# Redesigning a Minibinder for Limonene-1,2-Epoxide Hydrolase

The target is limonene-1,2-epoxide hydrolase from Actinomycetota.

Target sequence: MSPARCWPSTAASRARTSNLGSPTCELSHNGGRLGHPPYPIYARAMGDVQERNKAIAARYWEALYSHDWEAVAGFFSPTANYVDKGLGESLGGAHGPDEIVARLRLGLDPVEAHNHVEGMMIAEGDIVVTEHEEEWVFHTGERILHPFASVMVFAPDGKIERWWDYSNLGNLLDNAPAWWLEHIAQGYRSAEK

Starting binder sequence: MEELFREIRENFSEKKADKLILMLEKKGDEITDDQIERIREVMEEYADDTDIGVVKIFMIIME

The structures and binding effects described here are plausible, but all of them were computed and none was measured.

## K19F + M59E

The first mutant changed two helices of the binder. K19, on helix 2, made side-chain H-bonds to the target backbone at L173, D174 and A176 and lay against L181. M59, on helix 4, packed among target residues L91, A185, Y188, R189 and E192. The swaps put an aromatic ring at 19 and a negative charge at 59.

The pair was expected to hurt binding, so the template stayed as it was. The model gave no reliable placement for the mutant, so its new contacts cannot be read. A likely reason is that F19 has no polar group with which to replace the lysine's H-bonds, though M59E may have contributed as well.

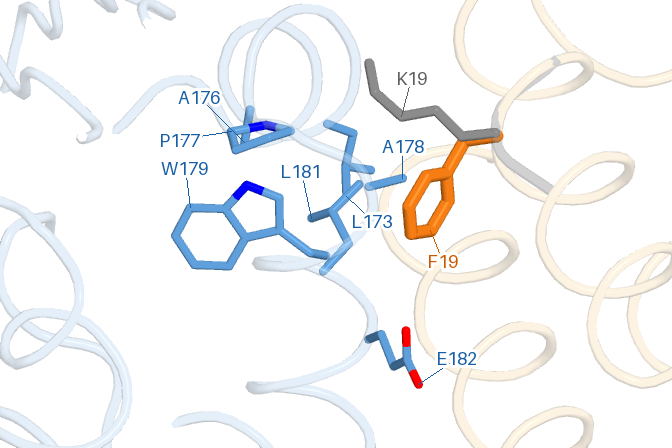
Close-up of K19F laid onto the template's pose, with the old side chain in gray, the new one in orange and target residues L173, A176, P177, A178, W179, L181 and E182 in blue. These views use one predicted model apiece and draw its polar contacts as dashes; the text goes by what most predictions agree on, which may be fewer bonds.

## L22V + K56I

L22, on binder helix 2, only grazed target A178. K56, on helix 4, rested its side chain on target L91. This mutant shortened the first residue and made the second fully nonpolar.

Little change in binding was expected, and the template was kept. V22 had no lasting contact with the target, while I56 still covered L91. Position 22 probably had little to lose, since L22 had hardly met the target in the first place.

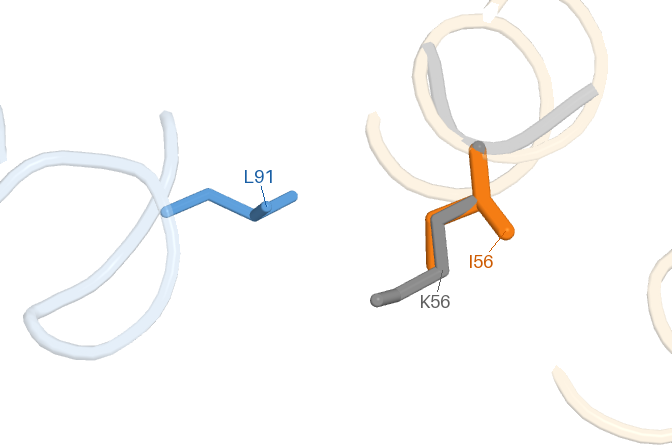
Close-up of K56I beside target residue L91.

## D51Y + E63W

D51, on binder helix 4, packed against target L169 and L173, and its side chain H-bonded to the backbone of G170. E63, in the loop at the binder's C-terminal end, lay against target R189. Both acidic residues were swapped for large aromatic ones.

This mutant was expected to hurt binding badly, and the template did not change. Its pose was too uncertain to show what either ring touched. Both swaps removed a negative charge, and the one at 63 had faced the positive R189, but the pair does not show which loss mattered more.

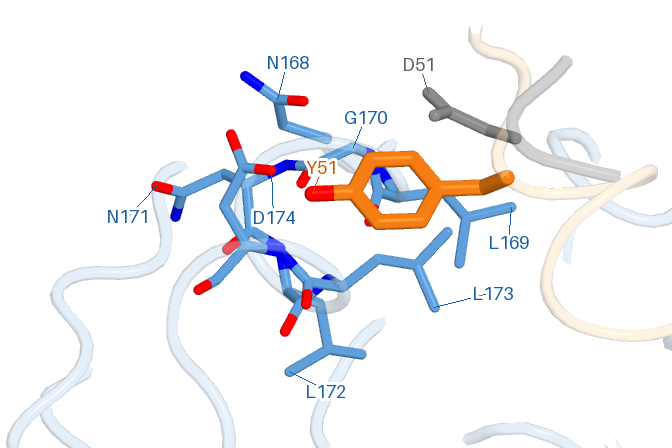
Close-up of D51Y laid onto the template's pose, with target residues N168, L169, G170, N171, L172, L173 and D174.

## D51Y + F58L

Y was tried again at position 51, this time with a different partner. F58, on binder helix 4, packed on target L181, and the swap to L kept it nonpolar but removed the ring.

The prediction was again that binding would suffer, by a plain margin, and the template was retained. This time the pose could be read. Y51 packed on L169, G170 and L173, and L58 stayed on L181. M23 also picked up contacts with A178 and L181, while K19 lost its H-bond to the backbone of L173. More packing did not bring better predicted binding. One possible reason is that a bulky ring suits position 51 poorly, but F58L was changed at the same time.

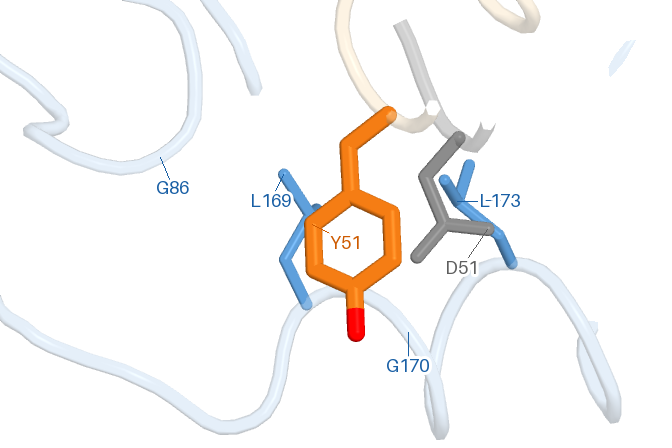
Close-up of D51Y with target residues G86, L169, G170 and L173.

## L22V + F58Y

L22V also returned, now paired with F58Y. The template's L22 still only brushed A178, and F58 still packed on L181. The second swap kept the ring and added a hydroxyl.

Binding was expected to stay about the same, and the template carried on unchanged. V22 again made no steady contact, and Y58 kept its place against L181. The ring's nonpolar face was probably still available to the leucine, so the hydroxyl cost little.

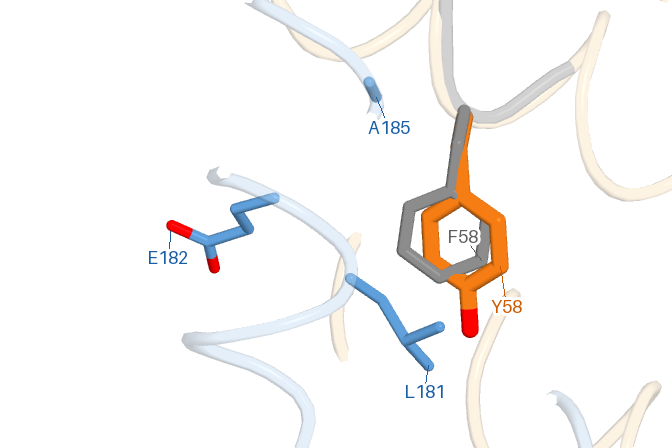
Close-up of F58Y with target residues L181, E182 and A185.

## D51L + M62E

This mutant replaced the acidic D51, with its L169 and L173 packing and its H-bond to the G170 backbone, by a nonpolar leucine. It also changed M62, near the end of binder helix 4, which packed on target E182 and Q186. Here the swap brought in a negative charge.

A large loss of binding was expected, and the template stood. No dependable pose came out, so the new contacts are unknown. Charge offers a plausible reason: E62 would sit near the target's own acidic E182. D51L may share the blame.

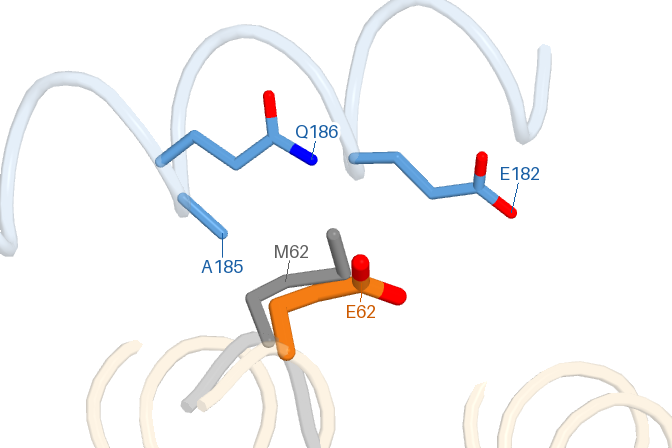
Close-up of M62E with target residues E182, A185 and Q186.

## V55I + K56E

V55, on binder helix 4, packed on target L169, L173 and Y188. Its neighbor K56 lay on L91. One swap lengthened a nonpolar side chain, and the other reversed a charge.

The two together were expected to make almost no difference, so the template was not replaced. I55 reached L87 and L91 in addition to its earlier partners, while E56 kept only a slight touch on L91. K16 also gained an H-bond to the backbone of G170. The wider nonpolar contact at 55 may have offset the weaker one at 56, but the pair cannot prove it.

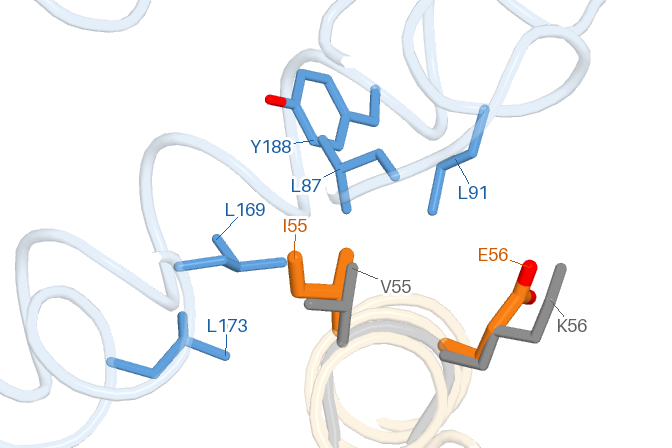
Close-up of V55I and K56E with target residues L87, L91, L169, L173 and Y188.

## D51N + V54F

Position 51 now received N, which is close to D in size but carries no charge. V54, on the same binder helix, packed on target L173 and was swapped for the larger, aromatic F.

This mutant was expected to help binding, and it became the new template, carrying both N51 and F54. N51 still packed on L169 and L173 but lost the H-bond to G170. F54 covered L173 and reached L181 as well. The larger nonpolar surface at 54 is a reasonable explanation, although the contribution of D51N was not separated from it.

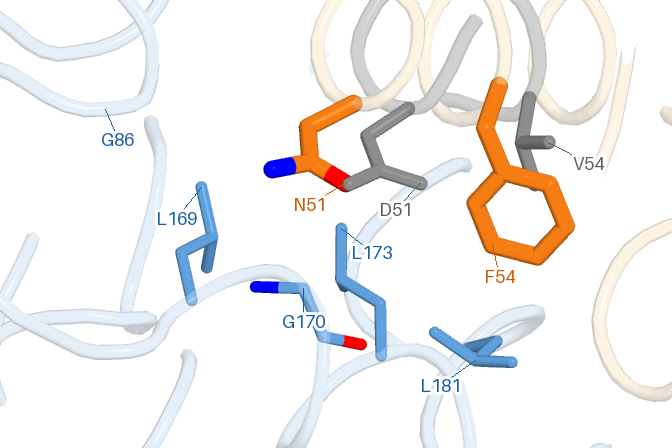
Close-up of D51N and V54F with target residues G86, L169, G170, L173 and L181.

## K26R + F58A

K26, on binder helix 2, formed a salt bridge with target E182. In the new template, F58 packed on L181, E182 and A185. The swaps exchanged one positive residue for another and cut the aromatic ring down to a methyl group.

Binding was expected to improve again, and R26 and A58 joined the template. R26 kept the salt bridge, while A58 touched only L181. Nearby, K19 gained contact with A178 and M23 with L181, but K16 lost its packing on L173. The contacts do not clearly explain the gain. They do suggest that a large side chain at 58 was not essential.

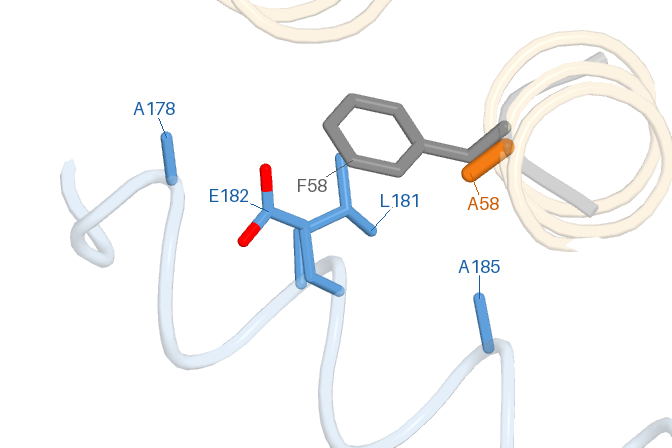
Close-up of F58A with target residues A178, L181, E182 and A185.

## K56F + E63Q

By this stage K56 barely reached target L91, while E63 still lay against R189. The mutant placed an aromatic ring at 56 and removed the negative charge at 63.

It was expected to hurt binding, and the template remained in place. F56 packed firmly on L91, and K16 regained L173, yet Q63 had only a faint contact with R189. Losing the charge opposite that arginine is a likely cause, but F56 cannot be cleared, because the two swaps were never separated.

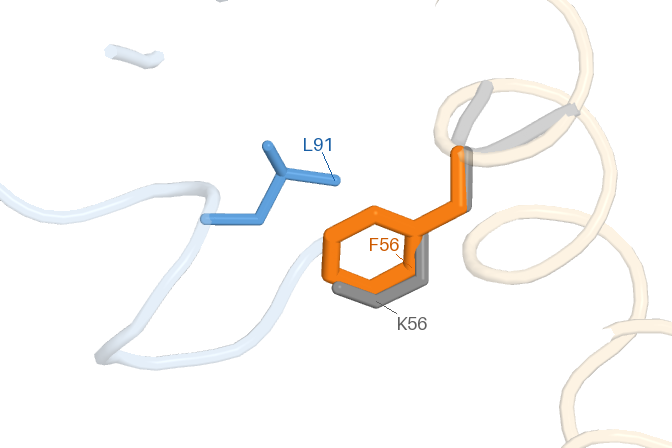
Close-up of K56F beside target residue L91.

## L22E + M23R

These neighbors sit on binder helix 2. L22 still grazed A178, while M23 packed on target L181 and E182. Both nonpolar residues were swapped for charged ones, E at 22 and R at 23.

The expected effect was a severe loss, and the template was left alone. Neither new side chain held a steady contact with the target, and R26 lost its salt bridge with E182. Charged groups probably replaced the nonpolar packing of M23 poorly, though L22E may also have disturbed the helix's fit.

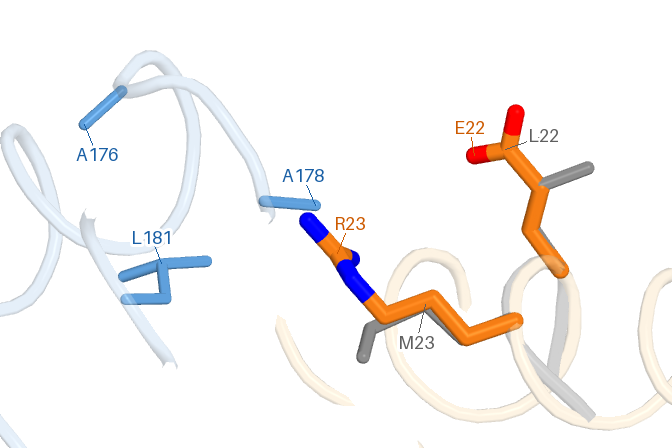
Close-up of M23R and L22E, with the old binder laid onto the new pose and target residues A176, A178 and L181.

## M23I + M62Q

M23 was swapped again, this time for another nonpolar residue. M62, which packed on target E182 and Q186, became the polar but uncharged Q.

This mutant was expected to help, and both I23 and Q62 entered the template. I23 packed on E182 but no longer on L181, and Q62 also kept E182 while leaving Q186. K16 regained its packing on L173. The two swaps lost direct contacts overall, so contacts alone do not explain the gain. A neutral polar group beside the acidic E182 is chemically reasonable.

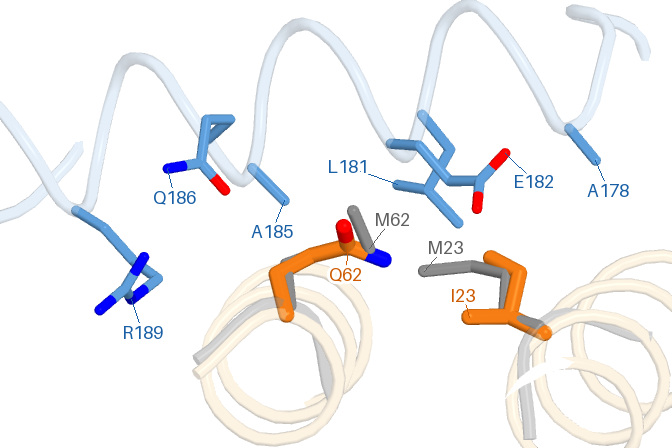
Close-up of M62Q and M23I with target residues A178, L181, E182, A185, Q186 and R189.

## M59K + Q62M

M59 still packed among L91, A185, Y188, R189 and E192, and the new Q62 lay on E182. The mutant gave position 59 a positive charge and returned position 62 to M.

Binding was expected to weaken, so Q62 and M59 both stayed in the template. K59 H-bonded to the backbone of A185 and packed on A185 and Y188, but lost L91, R189 and E192. M62 touched E182, A185 and Q186. The charged lysine was probably a poorer match than methionine for this partly nonpolar patch, though the reversal at 62 was tested along with it.

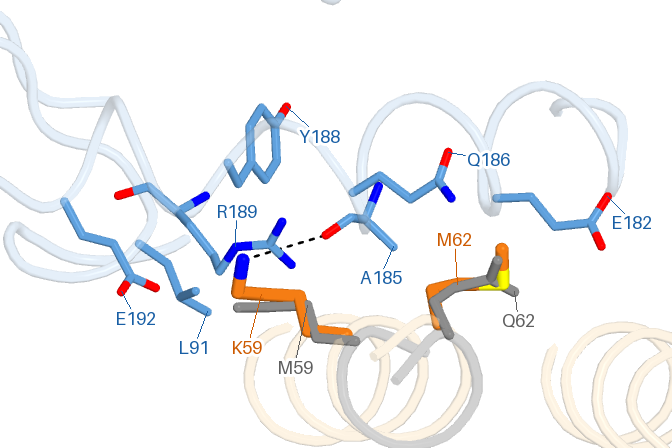
Close-up of M59K and Q62M with target residues L91, E182, A185, Q186, Y188, R189 and E192.

## K15N + N51Y

K15, on binder helix 2, packed on target D174 and H-bonded to N175. N51 packed on L173. The swaps shortened K15 to a neutral side chain and put Y at 51 once more.

The prediction was a large loss, and the template was unchanged. N15 still packed on D174 but lost the H-bond to N175. Y51 spread over L169, G170 and L173, while V55 lost L173. Removing a positive charge beside D174 may have hurt, and so may the bulky ring; this mutant cannot divide the cost between them.

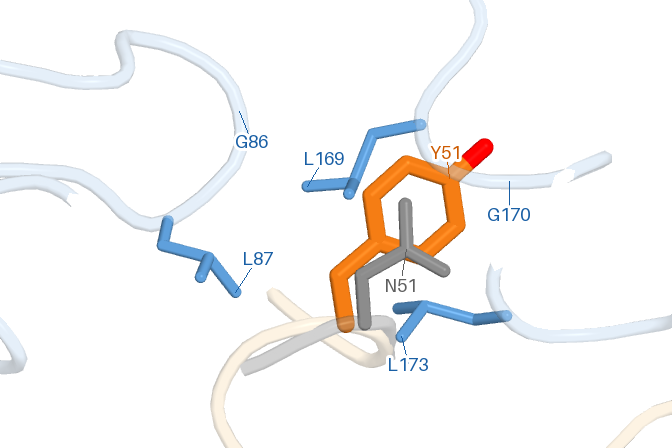
Close-up of N51Y with target residues G86, L87, L169, G170 and L173.

## S13H + F54Y

S13, in a binder loop, H-bonded to target D174. F54 packed on L173 and L181. The mutant put a larger ring at 13 and added a hydroxyl to the ring at 54.

It was expected to hurt binding badly, and the template was kept. The predicted pose was too doubtful to reveal new contacts. A hydroxyl facing two leucines is a plausible problem, as is the loss of the small serine, and nothing separates the two.

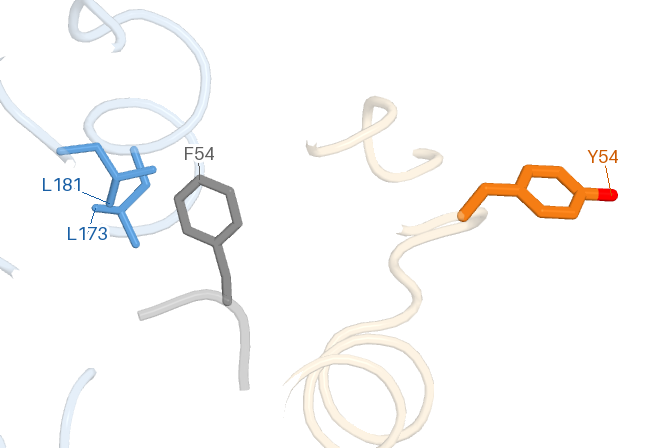
Close-up of F54Y laid onto the template's pose, with target residues L173 and L181.

## The final design

The best design overall was the template set by M23I + M62Q. It differs from the starting binder by M23I, K26R, D51N, V54F, F58A and M62Q, and it is expected to bind far better than the start.

Final binder sequence: MEELFREIRENFSEKKADKLILILERKGDEITDDQIERIREVMEEYADDTNIGFVKIAMIIQE

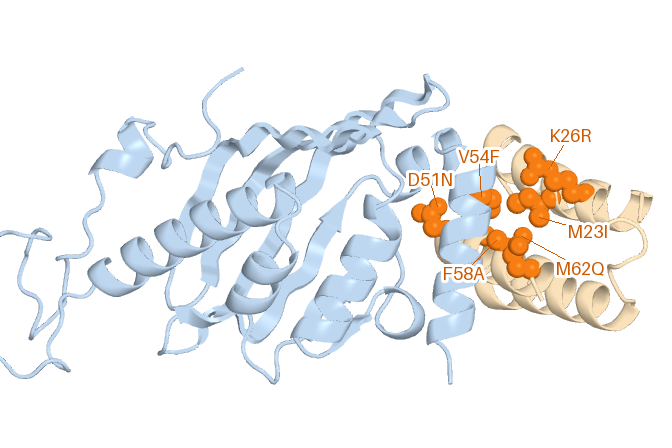
The whole final complex, with the target in pale blue, the binder in pale orange and the side chains that differ from the start as orange spheres.

## What this target wants from a binder

The predictions favor a binder with polar and positive groups at one edge and nonpolar side chains across the middle. S13, K15, K16 and K19 meet the target around D174 and its neighboring backbone. The mutants that changed S13, K15 or K19 were all expected to hurt, though always with a second swap. K16 was never changed. Keeping small or positive H-bonding residues there is the cautious choice.

Positions 54, 55 and 59 face target L173, L181, L91 and Y188. They appear to want nonpolar side chains: F at 54, V or I at 55, and M at 59. Both charged swaps at 59 came in mutants expected to hurt. Position 23 also seems to prefer a nonpolar residue, and position 26 a positive one that can pair with E182.

At 51, small polar N appeared in the gains, while every mutant with Y or L was expected to hurt. At 62, neutral Q looks safer than acidic E beside E182. An acidic residue at 63 suits R189. Positions 22, 56 and 58 tolerated some changes, but charge at 22 and an aromatic ring at 56 came with predicted losses.

The main things to avoid are charge in the nonpolar patch, negative charge near E182, and bulk at 51 added only to gain contacts. Most swaps were tested in pairs, so these are preferences to test singly, not settled rules.